User: The target is a putative pre-16S rRNA nuclease from Candidatus Schekmanbacteria: MRILGLDIGDRFIGVALSDESGIIASGLETIKRTRIEEDSRKLKELIDKHEVKEIVYGIPKNLYGGIGEQGEKTLKFIEHLKKSIDIQMNPWDERFTSKEAERVLIEKGIRREKRKQMRDRLSAVLILQGYLDSKKTYNL

The starting minibinder is: DRIEELREMIAVTREDLKILREMMEEAREEIAEARGRSPREYRRYRAALRFATRFYNHQMKAYRYLVRKLREEEAQ

Predicted starting complex, target first:
């Protein structure tokens, strides 16, 4: 059973995939967004290729748990996906997966596009890994 | 199929590790240049280094796991 993790941004979708045992999240790719229909087609291809049975997606919330403008954009994208993709799609709170800290290194201009794509892919990894870890039971 | 999937994921993870090492090296250089001269830039690059290091550590765990799984699949 494979789970796909998504970081849905304005220009890129970071994609991560779990192993079959649900232990580790790894980066799969970064999708450069164009049109929502094409974005959805690319995601469906990945879902079919990797036999994905569940999506987890990051939803940006403010510090008080509310959904801002970016969260609304994410929900609209997910609503579109549900029209053509019939698998479970679960939100994951990403308030503590800030991208601001590395922005200064990305703005240096060296390999900037690759750094942006990696950042979005790794954000998806953190979203998926957080979800996987939350499903584990720890007894001490 | 499974072997090729693992190789693809390893390749992506390896490239990301290379990028993260480059960013960490750059952050260390900027920290050294900012020390004692620009508290704002010093704090910015210190934060960036900590974040890149967290990503790097996770990606190393993922890389080791994927390589182990690949070796297991190749042994069957």
């Amino acid at each position: 059973m494979r789970i796909l993790g998504l970081d849905i941004g304005d220009r890129f979708i970071g994609v991560a995939l779990s192993d079959e045992s649900g232990i580790i999240a790894s980066g799969l790719e970064t999708i450069k967004r164009t049109r929502i229909e094409e974005d959805s087609r690319k995601l469906k291809e990945l879902i079919d290729k990797h036999e994905v049975k569940e999506i987890v997606y990051g939803i940006p919330k403010n510090l008080y748990g509310g959904i801002g403008e970016q969260g609304e954009k994410t929900l609209k994208f997910i609503e579109h996906l549900k029209k053509s993709i019939d698998i479970q799609m679960n939100p994951w709170d990403e308030r503590f997966t800030s991208k601001e800290a590395e922005r200064v290194l990305i703005e240096k201009g060296i390999r900037r596009e690759k750094r942006k794509q990696m950042r979005d892919r790794l954000s998806a990894v953190l979203i998926l890994q957080g979800y996987l870890d939350s499903k584990k039971t720890y007894n001490l | 199929d499974r072997i090729e999937e693992l190789r693809e994921m390893i390749a992506v993870t390896r490239e990301d590790l290379k990028i993260l090492r480059e960013m960490m090296e750059e952050a260390r250089e900027e920290i050294a240049e900012a020390r004692g001269r620009s508290p704002r830039e010093y704090r910015r690059y210190r934060a960036a280094l900590r974040f890149a290091t967290r990503f790097y550590n996770h990606q190393m765990k993922a890389y080791r796991y994927l390589v182990r799984k690949l070796r297991e699949e190749e042994a069957q």

Where do they meet?

Model: Binder helix 1 runs from target R2, L17 and E20 past M118 and R121 to L105 and K108. Helix 2 lies against target A101, V104, L105, L122 and I24. Every structure here, and every gain, loss or tie, is computed rather than measured.

User: The first step is E5Q/M23L. Binder E5 pairs with target R2 and touches H50; binder M23 rests on target L105, R115 and M118. Is the variant predicted to hold on more tightly?

Model: Seemingly not; its grip loosens, so the starting design remains the incumbent, the best so far. Q5 trades the salt bridge for a hydrogen bond to target K49's backbone, and L23 misses target M118. Either loss could matter.

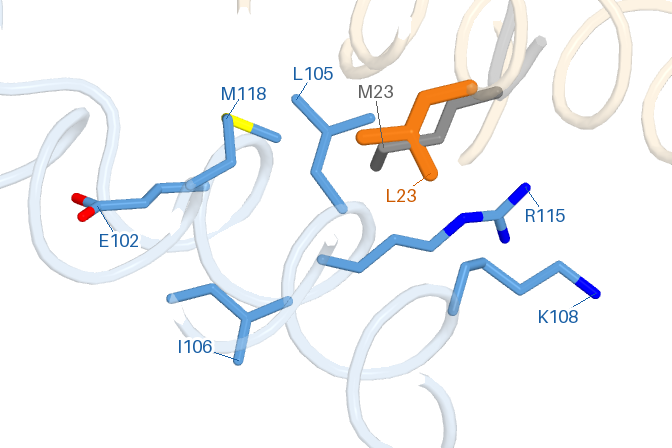
M23L near target L105, R115 and M118, with the old side chain gray, the new one orange and target residues blue. The close-ups each come from a single predicted structure, whose polar contacts are dashed; the text follows the consensus of the predictions, so the two can differ.

User: Binder E15 pairs with target R111 and K114, and binder A48 touches target L105. What's the likely effect of E15V/A48E?

Model: Likely a large loss in binding. Neither new residue keeps a steady contact. Valine cannot form salt bridges, and glutamate brings charge to a hydrophobic patch, so both are suspects.

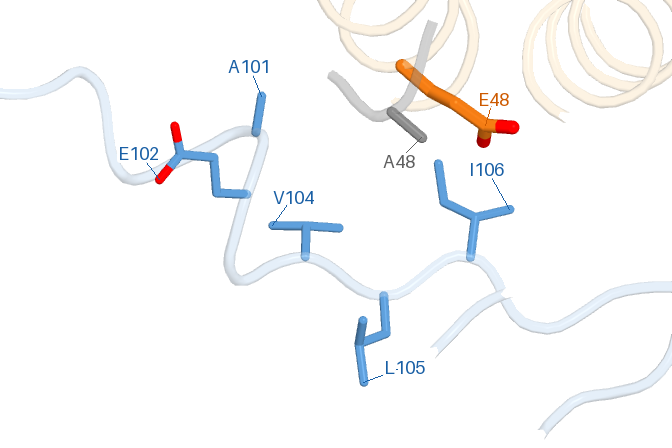
A48E near target A101, V104 and L105.

User: Binder K18 only grazes target R111, as binder A47 does target A101. Briefly: K18N/A47I and binding?

Model: No real effect is predicted, and the incumbent stays. N18 has no lasting contact and I47 still just brushes target A101. Both positions appear peripheral.

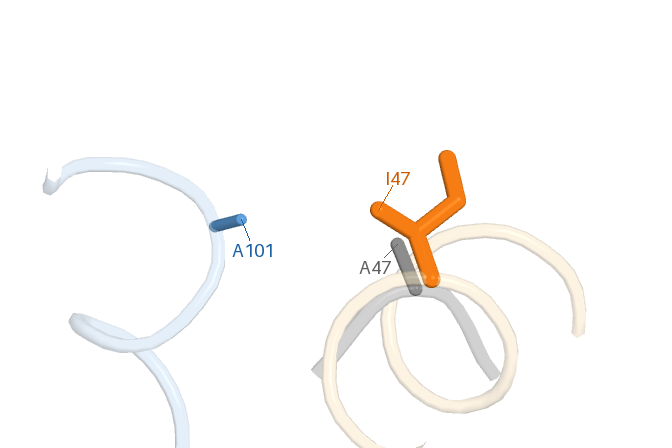
A47I beside target A101.

User: On helix 2, F51 covers target S98, A101 and E102, and F55 meets target L122 and L126. Does F51Q/F55I grip more tightly in the model?

Model: Seemingly yes, and it becomes the incumbent. Q51 keeps target A101 and I55 keeps target L122. Contacts shrink, so they don't explain the gain. Perhaps smaller side chains let the helix settle better, but neither edit can be credited alone.

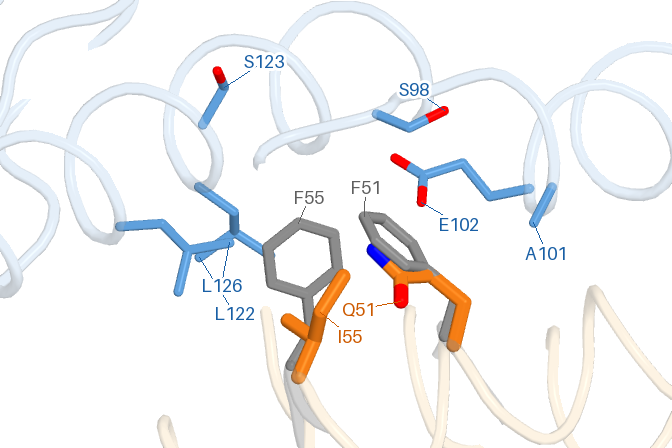
F51Q/F55I near target S98, A101, E102, L122 and L126.

User: Binder A27 sits against target L105, while binder L66 skims target S26. What should we expect from A27W/L66T?

Model: Likely a steep drop in binding. W27 lies on target V104 and K108 instead, and binder L20 and M23 lose target L122 and M118, respectively. T66 remains marginal. The bulky ring may pry helix 1 away, though threonine could also weaken helix 2.

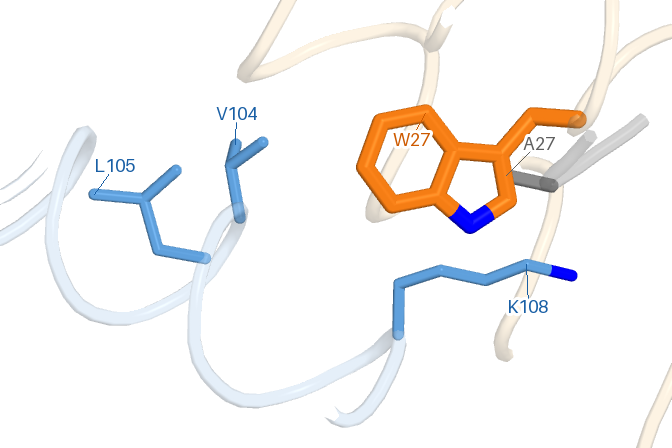
A27W near target V104, L105 and K108.

User: Binder D16 lies against target M118 and forms a salt bridge with R121. Briefly: D16Y and binding?

Model: It impairs predicted binding severely, leaving no reliable pose. Tyrosine removes the charge that matches target R121 and probably crowds the site.

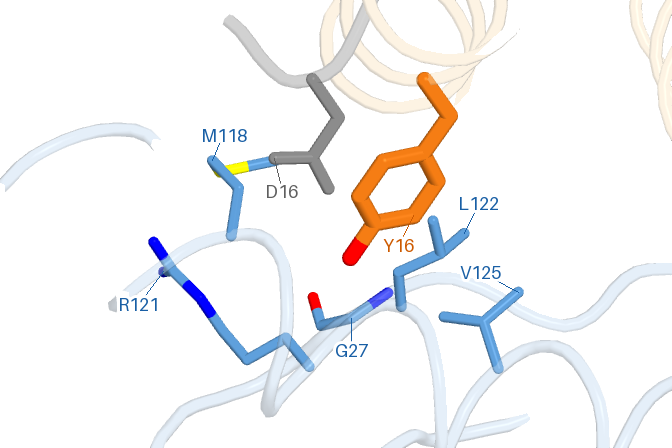
D16Y near target M118, R121 and L122.

User: Binder R2 pairs with target E20, and binder E30 with target K108. Is R2H/E30S expected to hold tighter?

Model: Seemingly not; its grip stays similar, and the incumbent stands. Binder H2 hydrogen-bonds to target R2, and binder S30 to target K108. At these ends of the site, hydrogen bonds may substitute for salt bridges.

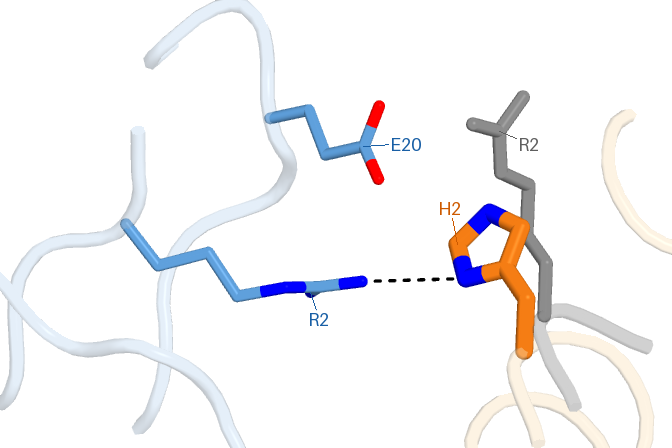
Binder edit R2H near target R2 and E20.

User: Next, R2I/Y45G changes that partner of target E20 along with binder Y45, which covers target V104 and L105. What's the likely effect?

Model: Likely a major loss in binding. Binder I2 hardly reaches target R2, G45 has no stable contact, and binder A27 and A48 lose target L105. Glycine strips away packing and tends to destabilize helices, but the missing salt bridge may contribute too.

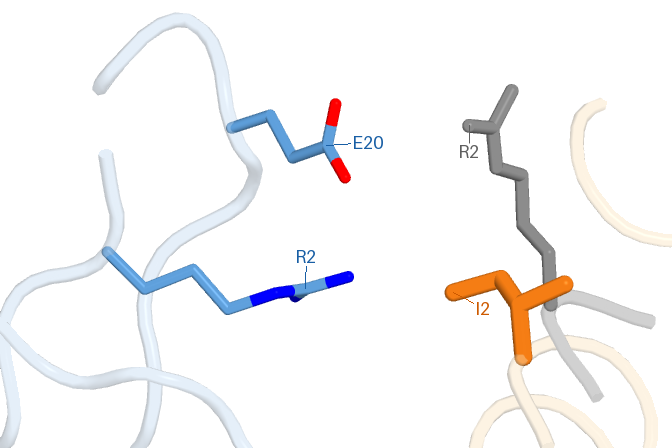
Binder edit R2I near target R2 and E20.

User: Binder E26 pairs with target R115, and binder E30 with target K108. In short: E26V/E30D and binding?

Model: It sharply impairs binding in the model. D30 preserves its salt bridge, while V26 loses touch with the target and binder A27 and Y45 slip off target L105. That points toward position 26, without isolating it.

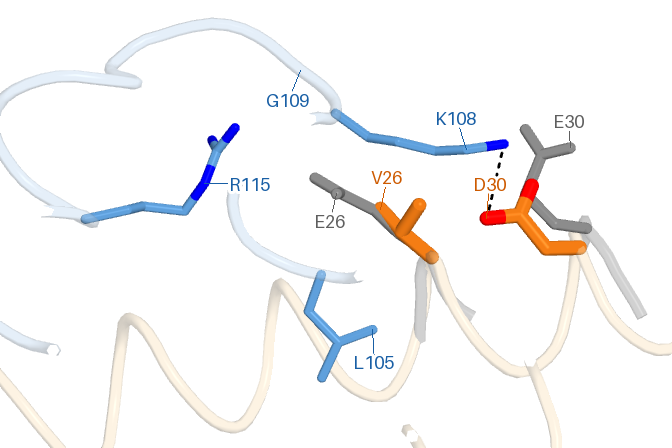
E26V/E30D near target L105, K108 and R115.

User: Binder Q59 rests on target L122. Does Q59D give a tighter predicted hold?

Model: Seemingly yes, making it the incumbent. D59 only brushes target L122 and V125, but neighboring binder H58 now packs against target I24 and V125. The shorter side chain may let helix 2 sit closer.

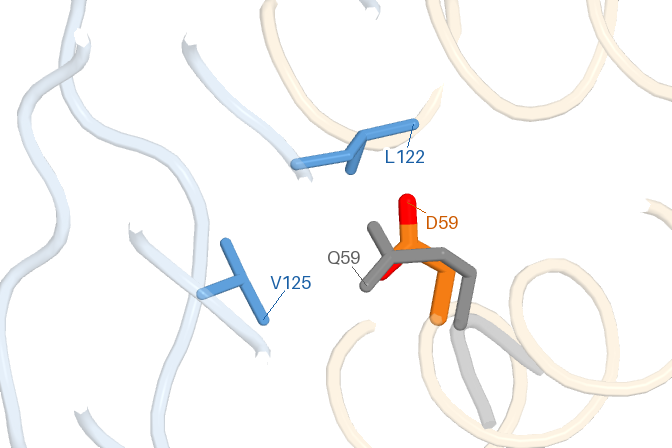
Q59D near target L122 and V125.

User: Binder R2 pairs with target E20, close to the like-charged target R2. Binder I19 touches target K114, R115 and M118. What does R2K/I19L do?

Model: Likely no real change in binding, so it isn't kept. K2 retains the salt bridge, and L19 retains target K114 and M118. Similar charge and size probably suffice.

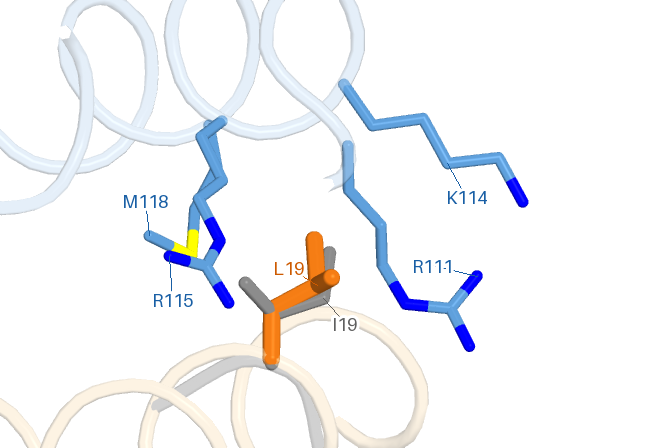
I19L near target K114, R115 and M118.

User: Briefly, for the same binder isoleucine: I19F and binding?

Model: It impairs computed binding badly. F19 reaches target R115, M118 and L122, but binder D16 and L20 lose target M118, and binder E15 loses target R111. The ring seems to displace its neighbors, which leucine largely avoids.

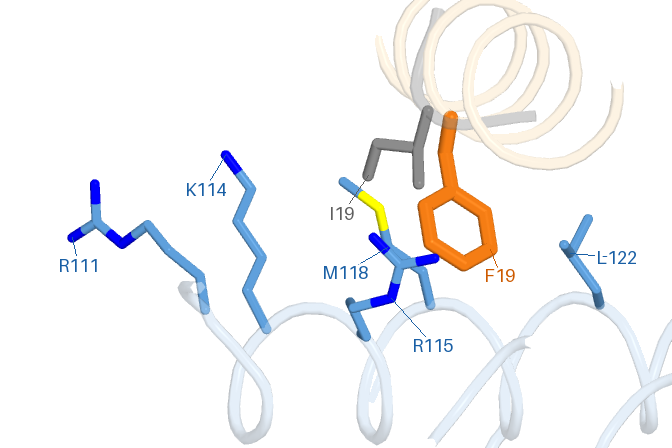
I19F near target R115, M118 and L122.

User: Binder M9 touches target L17, and binder I55 now meets target L122 and L126. Is M9L/I55L modelled as holding more tightly?

Model: Seemingly yes; it takes over as incumbent. L9 spans target L17 and L28, L55 keeps both partners, and binder V12 gains target G27. Better hydrophobic packing against the target's strands is plausible, though either edit could be responsible.

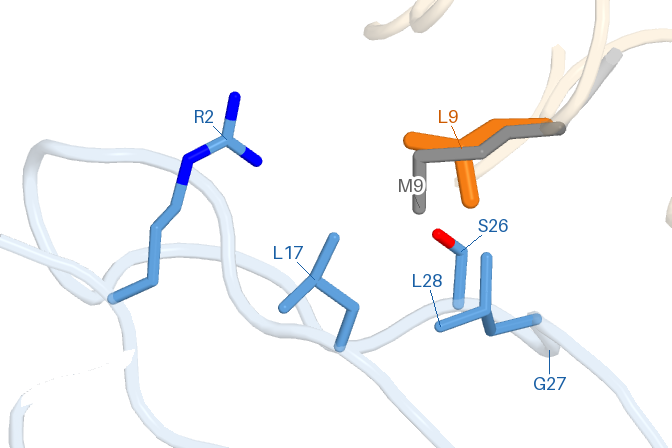
M9L near target L17, G27 and L28.

User: Binder A48 contacts target L105, and binder D59 grazes target L122 and V125. What's the likely effect of A48L/D59E?

Model: Likely a large loss in binding. L48 moves to target V104, E59 packs against target L122, and binder M23 and A27 lose target L105. Both side chains grow, and either may push the binder out of position.

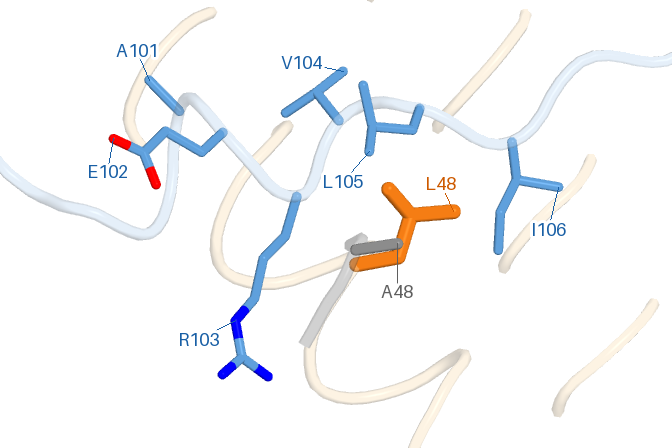
A48L near target V104 and L105.

User: Binder R2 still pairs with target E20. Briefly: R2L alone and binding?

Model: It impairs predicted binding greatly, and no dependable pose emerges. Lysine and histidine are tolerated in paired edits, whereas both variants with aliphatic replacements fare poorly. This spot apparently needs a polar side chain.

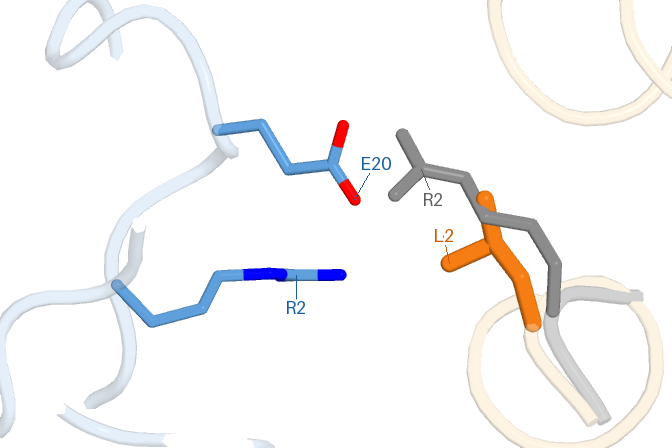
Binder edit R2L near target R2 and E20, with the variant laid onto the earlier design's pose.

User: Binder D16 still meets target M118 and R121. Is D16F predicted to grip more tightly?

Model: Seemingly not; its grip loosens drastically, and its placement is uncertain. As with tyrosine, lost charge and added bulk could both be to blame.

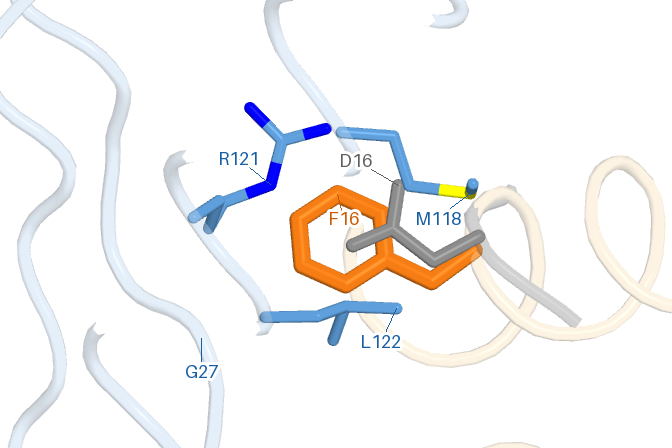
D16F near target M118, R121 and L122, with the variant laid onto the earlier design's pose.

User: Binder M23 spans target L105, R115 and M118, and binder E26 pairs with target R115. What's expected of M23H/E26Y?

Model: Likely a heavy loss in binding, with no trustworthy pose to inspect. Histidine is more polar and less flexible than methionine, and tyrosine cannot replace the salt bridge. Their shares remain unresolved.

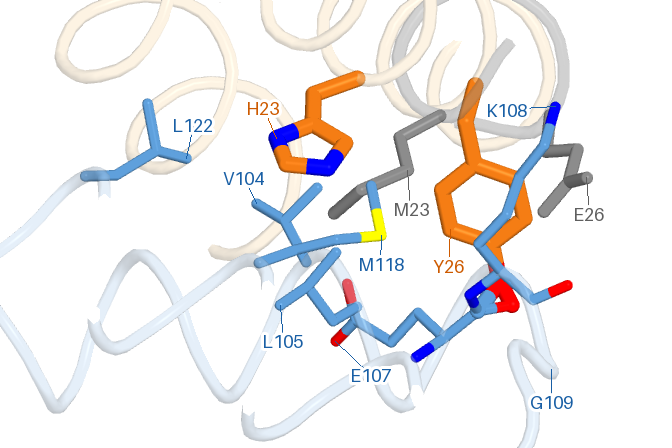
M23H/E26Y near target L105, K108 and M118.

User: Which design comes out best overall?

Model: The one carrying M9L/F51Q/F55L/Q59D. It is predicted to bind far better than the start, with a confidently modelled interface.

Its sequence is: DRIEELRELIAVTREDLKILREMMEEAREEIAEARGRSPREYRRYRAALRQATRLYNHDMKAYRYLVRKLREEEAQ

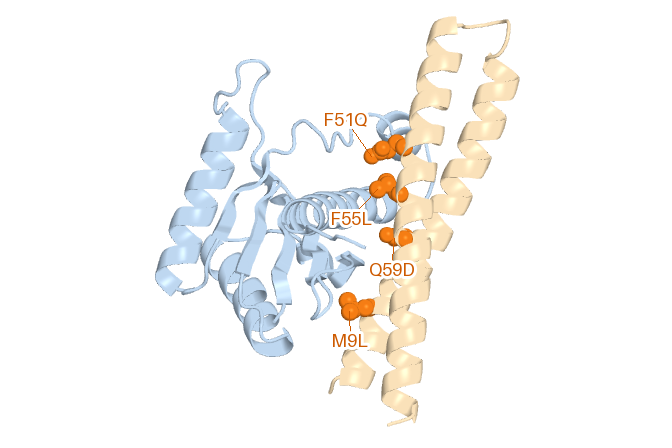
The final complex, with the target pale blue, the binder pale orange and side chains that differ from the start as orange spheres.

User: So what does this target want from a binder?

Model: The predictions favor snug hydrophobic packing bordered by complementary charges. Binder L9 covers target L17 and L28; binder I19, L20 and M23 gather around target M118; and binder L55 meets target L122 and L126. Around target L105, they favor binder M23 and Y45 with small alanines at 27 and 48. Binder Q51 and a short D59 suit helix 2, where H58 and Y65 hydrogen-bond to the target.

They also favor binder D16 facing target R121, binder E15 and E26 facing the basic stretch from target R111 to R115, and a polar residue at binder position 2. Binder positions 18, 30 and 47 look more forgiving.

The clearest things to avoid are aromatic rings at binder 16 or 19 and leucine at 2. Paired edits also caution against enlarging 27 or 48, stripping the side chain from 45, replacing M23, or removing the acids at 15 and 26.